# Changing a minibinder against a Thermoprotei ArsR family transcriptional regulator

The target is an ArsR family transcriptional regulator from Thermoprotei, possibly just one domain of it.

Target sequence: MSVLLTSRGRYKILKVIYDYGEVNISRIARETGLNYSYVRKYLNELKSAGIVNERIFGRAKMYSINYTSSKALLVRDLLKVLDEVES

Starting binder: MSRRARELLAEIARIHADNKADLARLGRERKRELQAARDAGDEEAEERVRLKYFARGMRIVEFHRRKLERVMRLLAAE

The two are predicted to dock like this:
Amino acid sequence: MSVLLTSRGRYKILKVIYDYGEVNISRIARETGLNYSYVRKYLNELKSAGIVNERIFGRAKMYSINYTSSKALLVRDLLKVLDEVES
Amino acid sequence: MSRRARELLAEIARIHADNKADLARLGRERKRELQAARDAGDEEAEERVRLKYFARGMRIVEFHRRKLERVMRLLAAE
Repeated sequence: MSVLLTSRGRYKILKVIYDYGEVNISRIARETGLNYSYVRKYLNELKSAGIVNERIFGRAKMYSINYTSSKALLVRDLLKVLDEVES
Repeated sequence: MSRRARELLAEIARIHADNKADLARLGRERKRELQAARDAGDEEAEERVRLKYFARGMRIVEFHRRKLERVMRLLAAE
């Protein structure tokens, strides 16, 4: 799973989710400036890996870090460390 | 609870603690490099530092994730 290792885009997507707490794909795309299809592909990968949760409100899909997963908590701890200098 | 299960739970706790410690060291290194780039007024260097430390951080996370996955499978077998 190389999706989590290299990409500026992937870092930006994860950071937006972390910063907002819960956020829809349109907001993620707007905040990151990334192509909608790319954002959707990466969100599906993160969901499949158990890193994010998807919640459905009517037609809207909301994404958040999966705090009930021990694996996702390891990622959350990284995102927290990467945020400390910029706050 | 069996002795083996207690040992596996202790190992899970150690994995999380080690991950936090590794990431704390990473964060301190990142902070120094970001400050140096900012002091130089080099926005491209700042971006390079952010990406470098994200990549290094994800490698640390992946290392601990693999250990955690194995221990959790062993615990489930108890």

All structures and binding effects described here were computed, and none was measured.

## Trial 1: K31R

K31R left predicted binding unchanged and was not kept. Lys31, in the binder's first helix, had rested against target Val85, while arginine found no stable partner. That contact appeared dispensable.

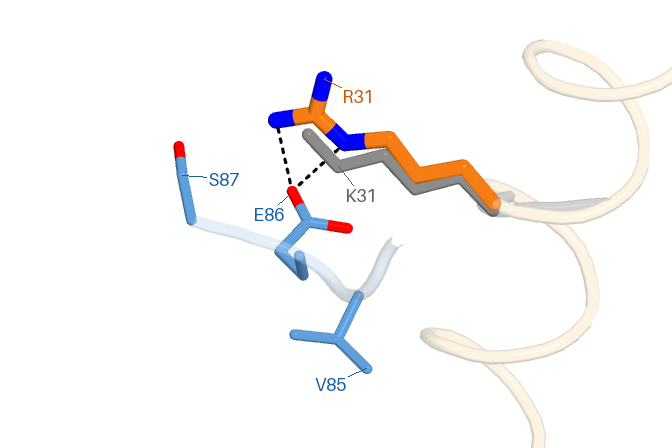
K31R near target Val85, Glu86 and Ser87, with the old side chain gray, the new one orange and target residues blue. Dashes in these pictures mark polar contacts in a single prediction; only those that persist from model to model count as bonds in the text.

## Trial 2: E69R

With E69R, predicted binding was again unchanged, and the baseline stayed. Glu69, in the binder's second helix, had only grazed target Lys71, so reversing its charge probably put little at stake.

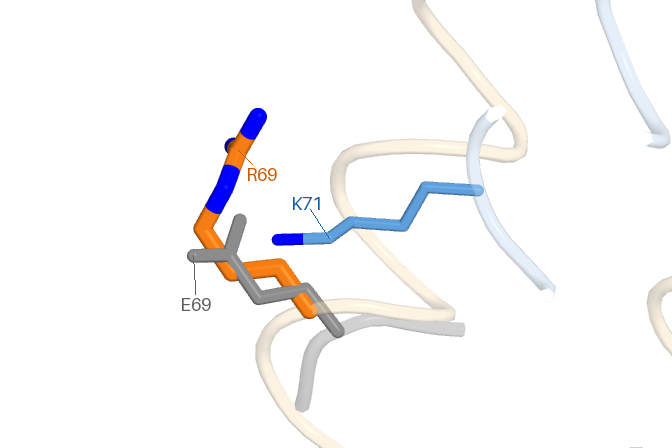
E69R beside target Lys71.

## Trial 3: K20R + M72E

K20R + M72E improved predicted binding and became the baseline. Binder Lys20 had formed a salt bridge with target Asp77, which arginine only brushed. Binder position 72 lay at the fringe of target Ser70 before and after. These contacts did not explain the gain.

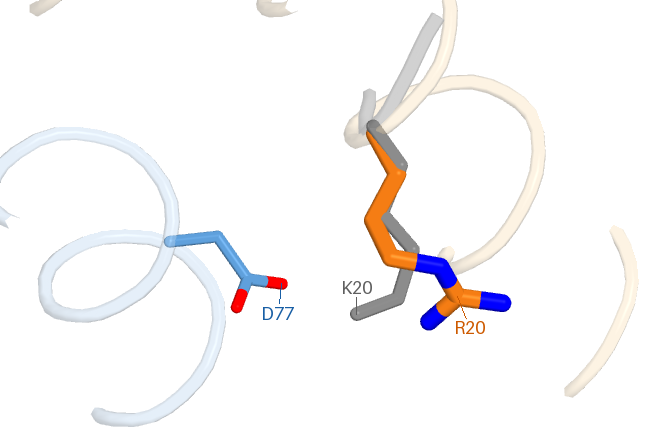
K20R beside target Asp77.

## Trial 4: R30N + L34K + Y53L + F54S

R30N + L34K + Y53L + F54S reduced predicted binding and was dropped. Phe54, in the binder's second helix, had nestled among target Tyr11, Leu14, Leu78 and Leu82, whereas serine hardly reached Leu82. Binder Asn30 gave up arginine's hydrogen bond to the Leu82 backbone and its salt bridge with target Glu84.

The binder moved on the target. Its Lys34 gained a backbone hydrogen bond at target Val85, and its Leu53 met Leu82 and Val85. Removing the ring from a hydrophobic patch was a plausible cause of the loss, though not an isolated one.

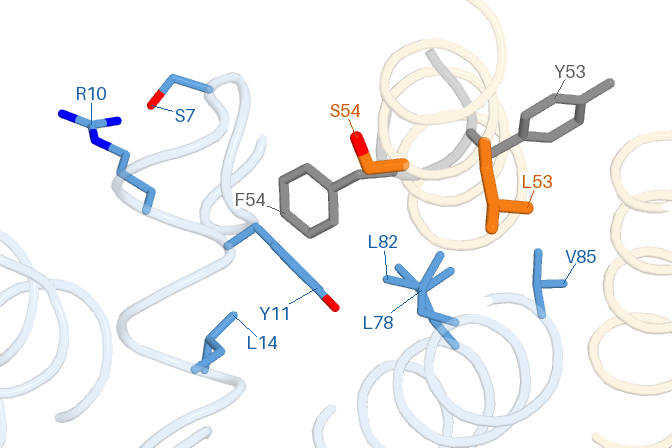
F54S and Y53L with target Tyr11, Leu14, Leu78, Leu82 and Val85.

## Trial 5: L23A + R65E

Predicted binding was reduced by L23A + R65E, so neither change was kept. Leu23, in the binder's first helix, had covered target Asp77 and Leu78, while alanine met Leu78 and Val81. Binder Glu65 formed a salt bridge with target Lys71, where arginine had put two positive charges together. That pairing looked favorable, which cast suspicion on the smaller side chain at 23.

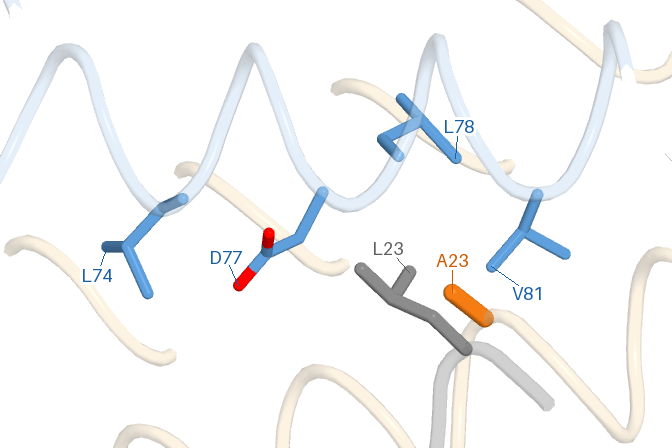
L23A with target Leu74, Asp77, Leu78 and Val81.

## Trial 6: K31N

K31N improved predicted binding and joined the baseline. Both side chains only skimmed Ser87, the target's last residue. Elsewhere, binder Phe54 gained contact with target Arg10, and binder Glu47 lost its packing against target Arg8. Nothing at position 31 itself accounted for the gain.

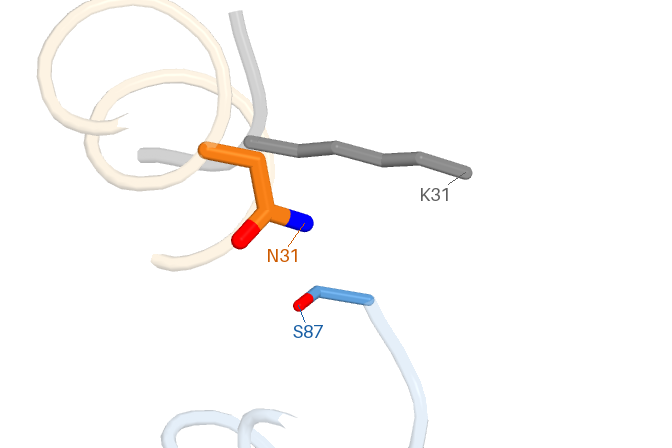
K31N near target Ser87.

## Trial 7: H16L + R30M + Q35E + R38E

For H16L + R30M + Q35E + R38E, all in the binder's first helix, predicted binding was unchanged, and the baseline stood. Leu16 held target Leu74 but lost Ser70. Met30 traded a backbone hydrogen bond for hydrophobic contact with target Val85, while still touching Leu82. Glu38 lost arginine's salt bridge to target Glu84, and position 35 stayed out of contact. A restored bridge from binder Arg20 to target Asp77 may have offset some losses.

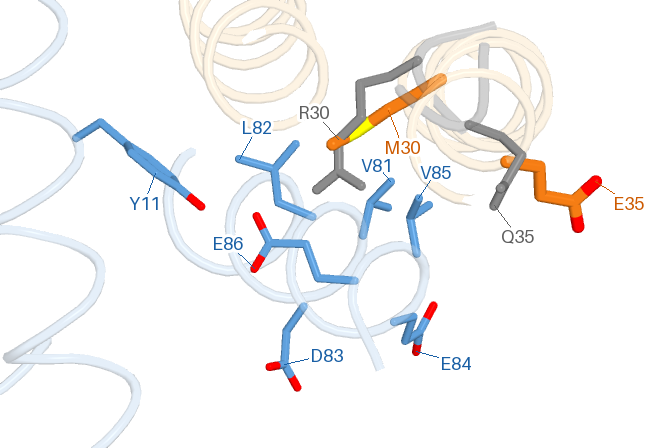
R30M and Q35E with target Tyr11 and the stretch from Val81 to Glu86.

## Trial 8: N31R

N31R reduced predicted binding and was discarded. Arginine lost the faint contact with target Ser87, and binder Leu34 came away from target Glu84. As in the earlier single changes here, asparagine fared better than a long, positive side chain, possibly through an effect on its neighbors.

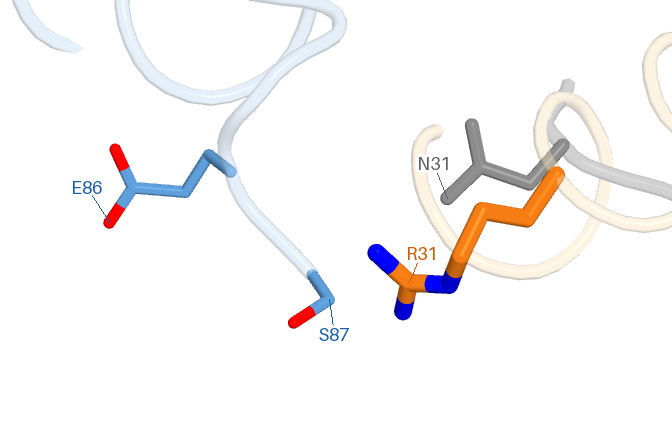
N31R near target Glu86 and Ser87.

## Trial 9: A55N

A55N left predicted binding unchanged and was not adopted. In the binder's second helix, asparagine reached target Ser7 with a hydrogen bond that alanine could not make. Such a bond may only repay the cost of displacing water.

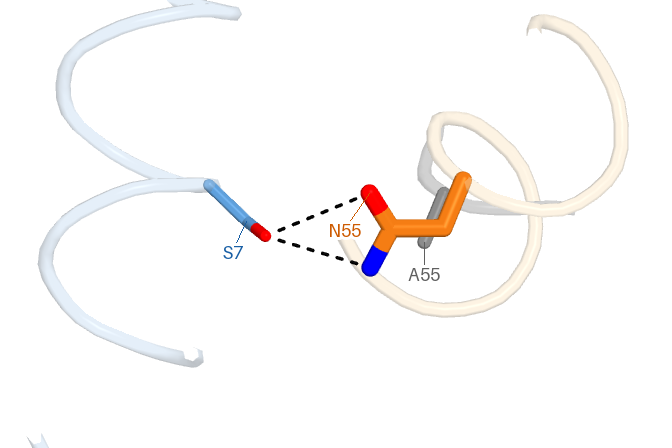
A55N beside target Ser7.

## Trial 10: L23E + L34N + M58V + L68M

L23E + L34N + M58V + L68M sharply reduced predicted binding and was rejected. The variant could not be placed reliably on the target, so its contacts were unknown. Binder Leu23 and Met58 had both touched target Leu78, while Leu34 had met target Glu84 and Leu68 had met target Ser70 and Leu74. Glutamate at 23 would have put a negative charge beside target Asp77 and a hydrophobic surface, a likely but unproven culprit.

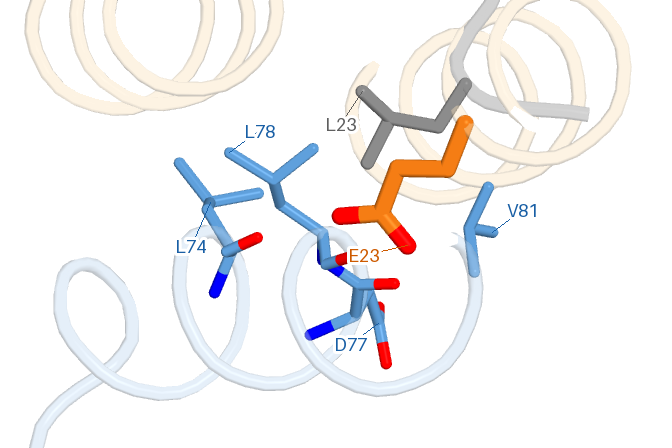
L23E, laid onto the baseline's pose, with target Leu74, Asp77, Leu78 and Val81.

## Trial 11: L26Y + G27L + L34H + F54L

Predicted binding was greatly reduced with L26Y + G27L + L34H + F54L, and the baseline remained. The binder sat differently, with its bulkier Tyr26 and Leu27 against target Val81. Its Leu54 kept target Tyr11 and Leu82 and gained Arg8, but lost Arg10, Leu14 and Leu78. Binder His34 made no lasting contact, and binder Arg30 and Arg38 lost their polar links. Added bulk in the first helix, the missing ring or both could have unseated it.

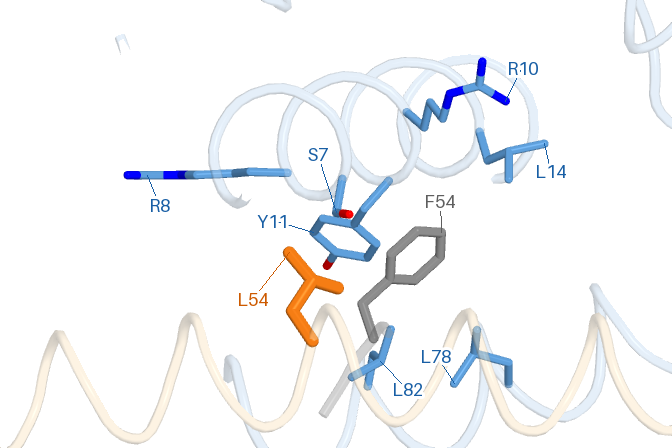
F54L with target Arg8, Tyr11, Leu14, Leu78 and Leu82.

## Trial 12: L23A

L23A alone reduced predicted binding, so leucine stayed. Alanine again met target Leu78 and Val81 instead of Asp77 and Leu78. Binder His16 also lost target Ser70, and binder Phe54 exchanged target Leu78 for Leu79. Leucine's bulk seemed to help seat both helices, and its removal could explain trial 5.

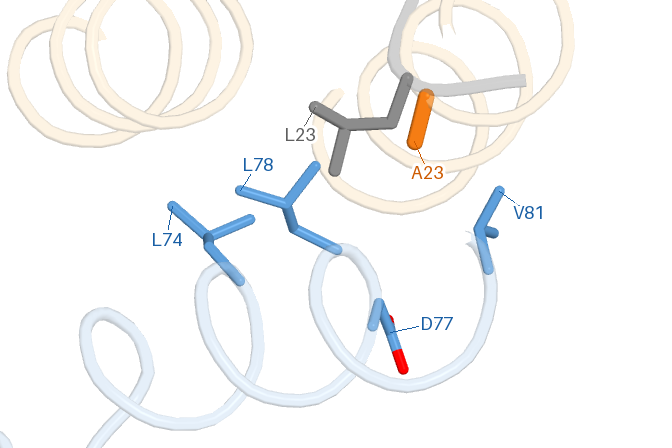
L23A among target Leu74, Asp77, Leu78 and Val81.

## Trial 13: A24V + L51D + M58E + R65Q

A24V + L51D + M58E + R65Q left predicted binding unchanged and was not carried forward. Binder Glu58 swapped methionine's contact with target Leu78 for a salt bridge with target Arg10. Binder Gln65 removed the like charge beside target Lys71 and also reached Leu74. Binder Asp51 kept contact with target Arg8, and binder Val24 just reached target Val81. Better charge matching may have balanced the lost hydrophobic contact.

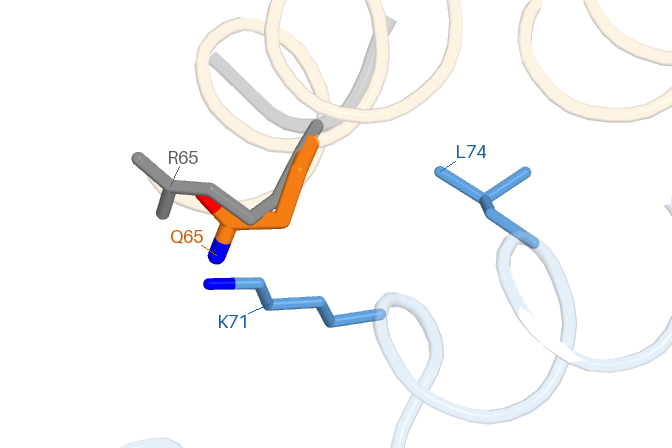
R65Q with target Lys71 and Leu74.

## Trial 14: H16F + R30A + N31R + H64N

H16F + R30A + N31R + H64N improved predicted binding and became the baseline. Binder Phe16 added target Leu73 to histidine's contacts with Ser70 and Leu74, suiting that largely hydrophobic surface. Binder position 64 remained marginal to Leu74.

Binder Ala30 gave up target Leu82 for Val85. Binder Arg31 now lay against Val85 and hydrogen-bonded to the target's Glu84 backbone, while binder Leu34 and Arg38 engaged target Glu86. Arginine at 31 had hurt in trial 8, so shrinking its neighbor may have let it fit, but no change could be credited alone.

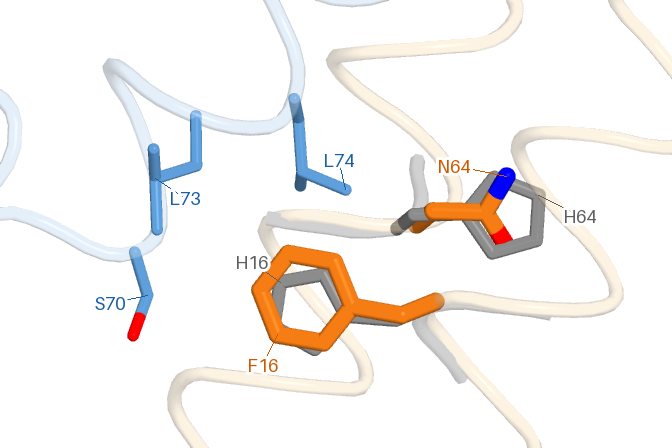
H16F and H64N with target Ser70, Leu73 and Leu74.

## Trial 15: L34I + R38K + E47R + M58L

With L34I + R38K + E47R + M58L, predicted binding was strongly reduced, and the set was dropped. Binder Ile34 kept target Val85 but lost Glu86, and binder Lys38 lost both of arginine's polar links to Glu86. Reversing the charge at binder position 47 broke a salt bridge with target Arg8. Binder Leu58 kept target Leu78 but lost Val75. Three changes looked conservative, yet each shed contacts, and the losses probably added up.

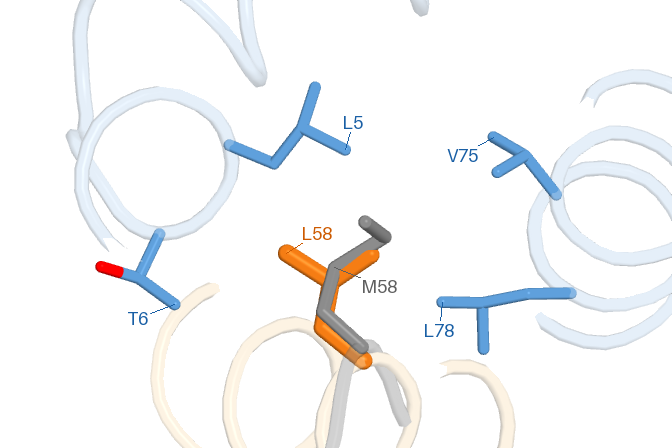
M58L with target Leu5, Thr6, Val75 and Leu78.

## Trial 16: F16W + R20K + A55N + R65S

Predicted binding was improved by F16W + R20K + A55N + R65S, which became the baseline. Binder Trp16 laid a larger ring over the same target residues, Ser70, Leu73 and Leu74. Binder Ser65 still touched target Lys71, without arginine's repelling charge. Binder Asn55 again bonded to target Ser7, and binder Lys20 lost a faint contact with target Asp77. Since A55N alone had made no difference, the ring and the charge relief were plausible contributors.

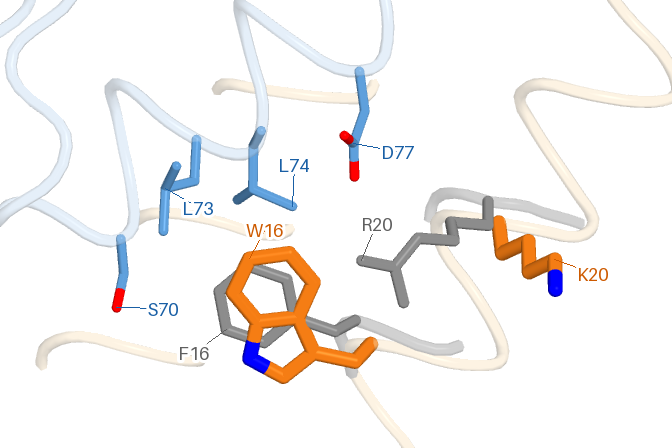
F16W and R20K with target Ser70, Leu73, Leu74 and Asp77.

## Trial 17: L26E + S65N

L26E + S65N left predicted binding unchanged and was not kept. Binder Leu26 had been only marginally in contact with target Leu78, and glutamate made no lasting contact. Binder Asn65 added target Leu74 to serine's contact with Lys71, suggesting that either neutral, polar side chain would do.

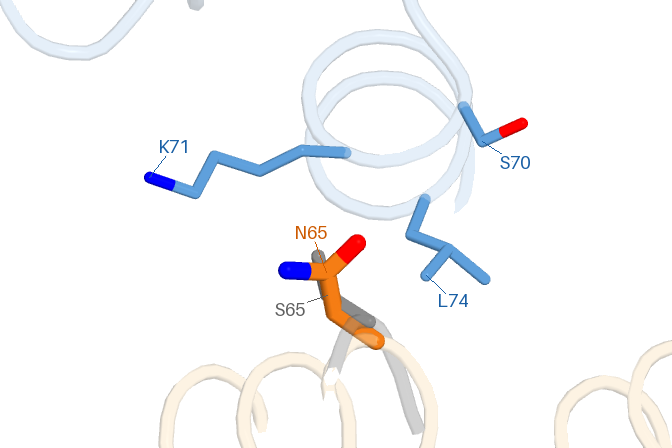
S65N with target Ser70, Lys71 and Leu74.

## The final design and what the predictions favor

The trial 16 design was the best overall, with a confidently modelled interface and predicted binding far better than at the start. Its net changes were H16W + R30A + K31R + A55N + H64N + R65S + M72E.

Final binder: MSRRARELLAEIARIWADNKADLARLGREARRELQAARDAGDEEAEERVRLKYFNRGMRIVEFNSRKLERVERLLAAE

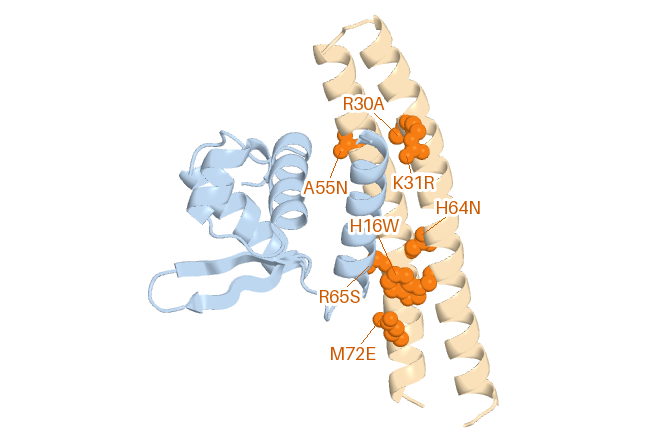
The final complex, with the target pale blue, the binder pale orange and side chains that differ from the start as orange spheres.

The predictions favored hydrophobic cover along the target's Leu73 to Val85 stretch. That meant an aromatic ring at binder position 16, leucine at 23 over target Leu78, and phenylalanine at 54 against target Tyr11, Leu14, Leu78 and Leu82. Binder Met58 and Val61 filled in around target Val75 and Leu78. Of these, only Leu23 was tested by a single change.

At the target's acidic tail, the favored arrangement combined binder Ala30, Arg31 and Leu34 against Val85, with binder Arg38 and Arg50 pairing with Glu86. Beside target Lys71, a neutral, polar residue at binder position 65 fitted well, with binder Glu62 supplying the opposite charge.

The predictions argued against shrinking or charging binder position 23, removing the ring at 54, or installing Arg31 while Arg30 remained. Designs that added bulk at 26 and 27, or shed several edge contacts together, also fared poorly, although those changes came only in groups.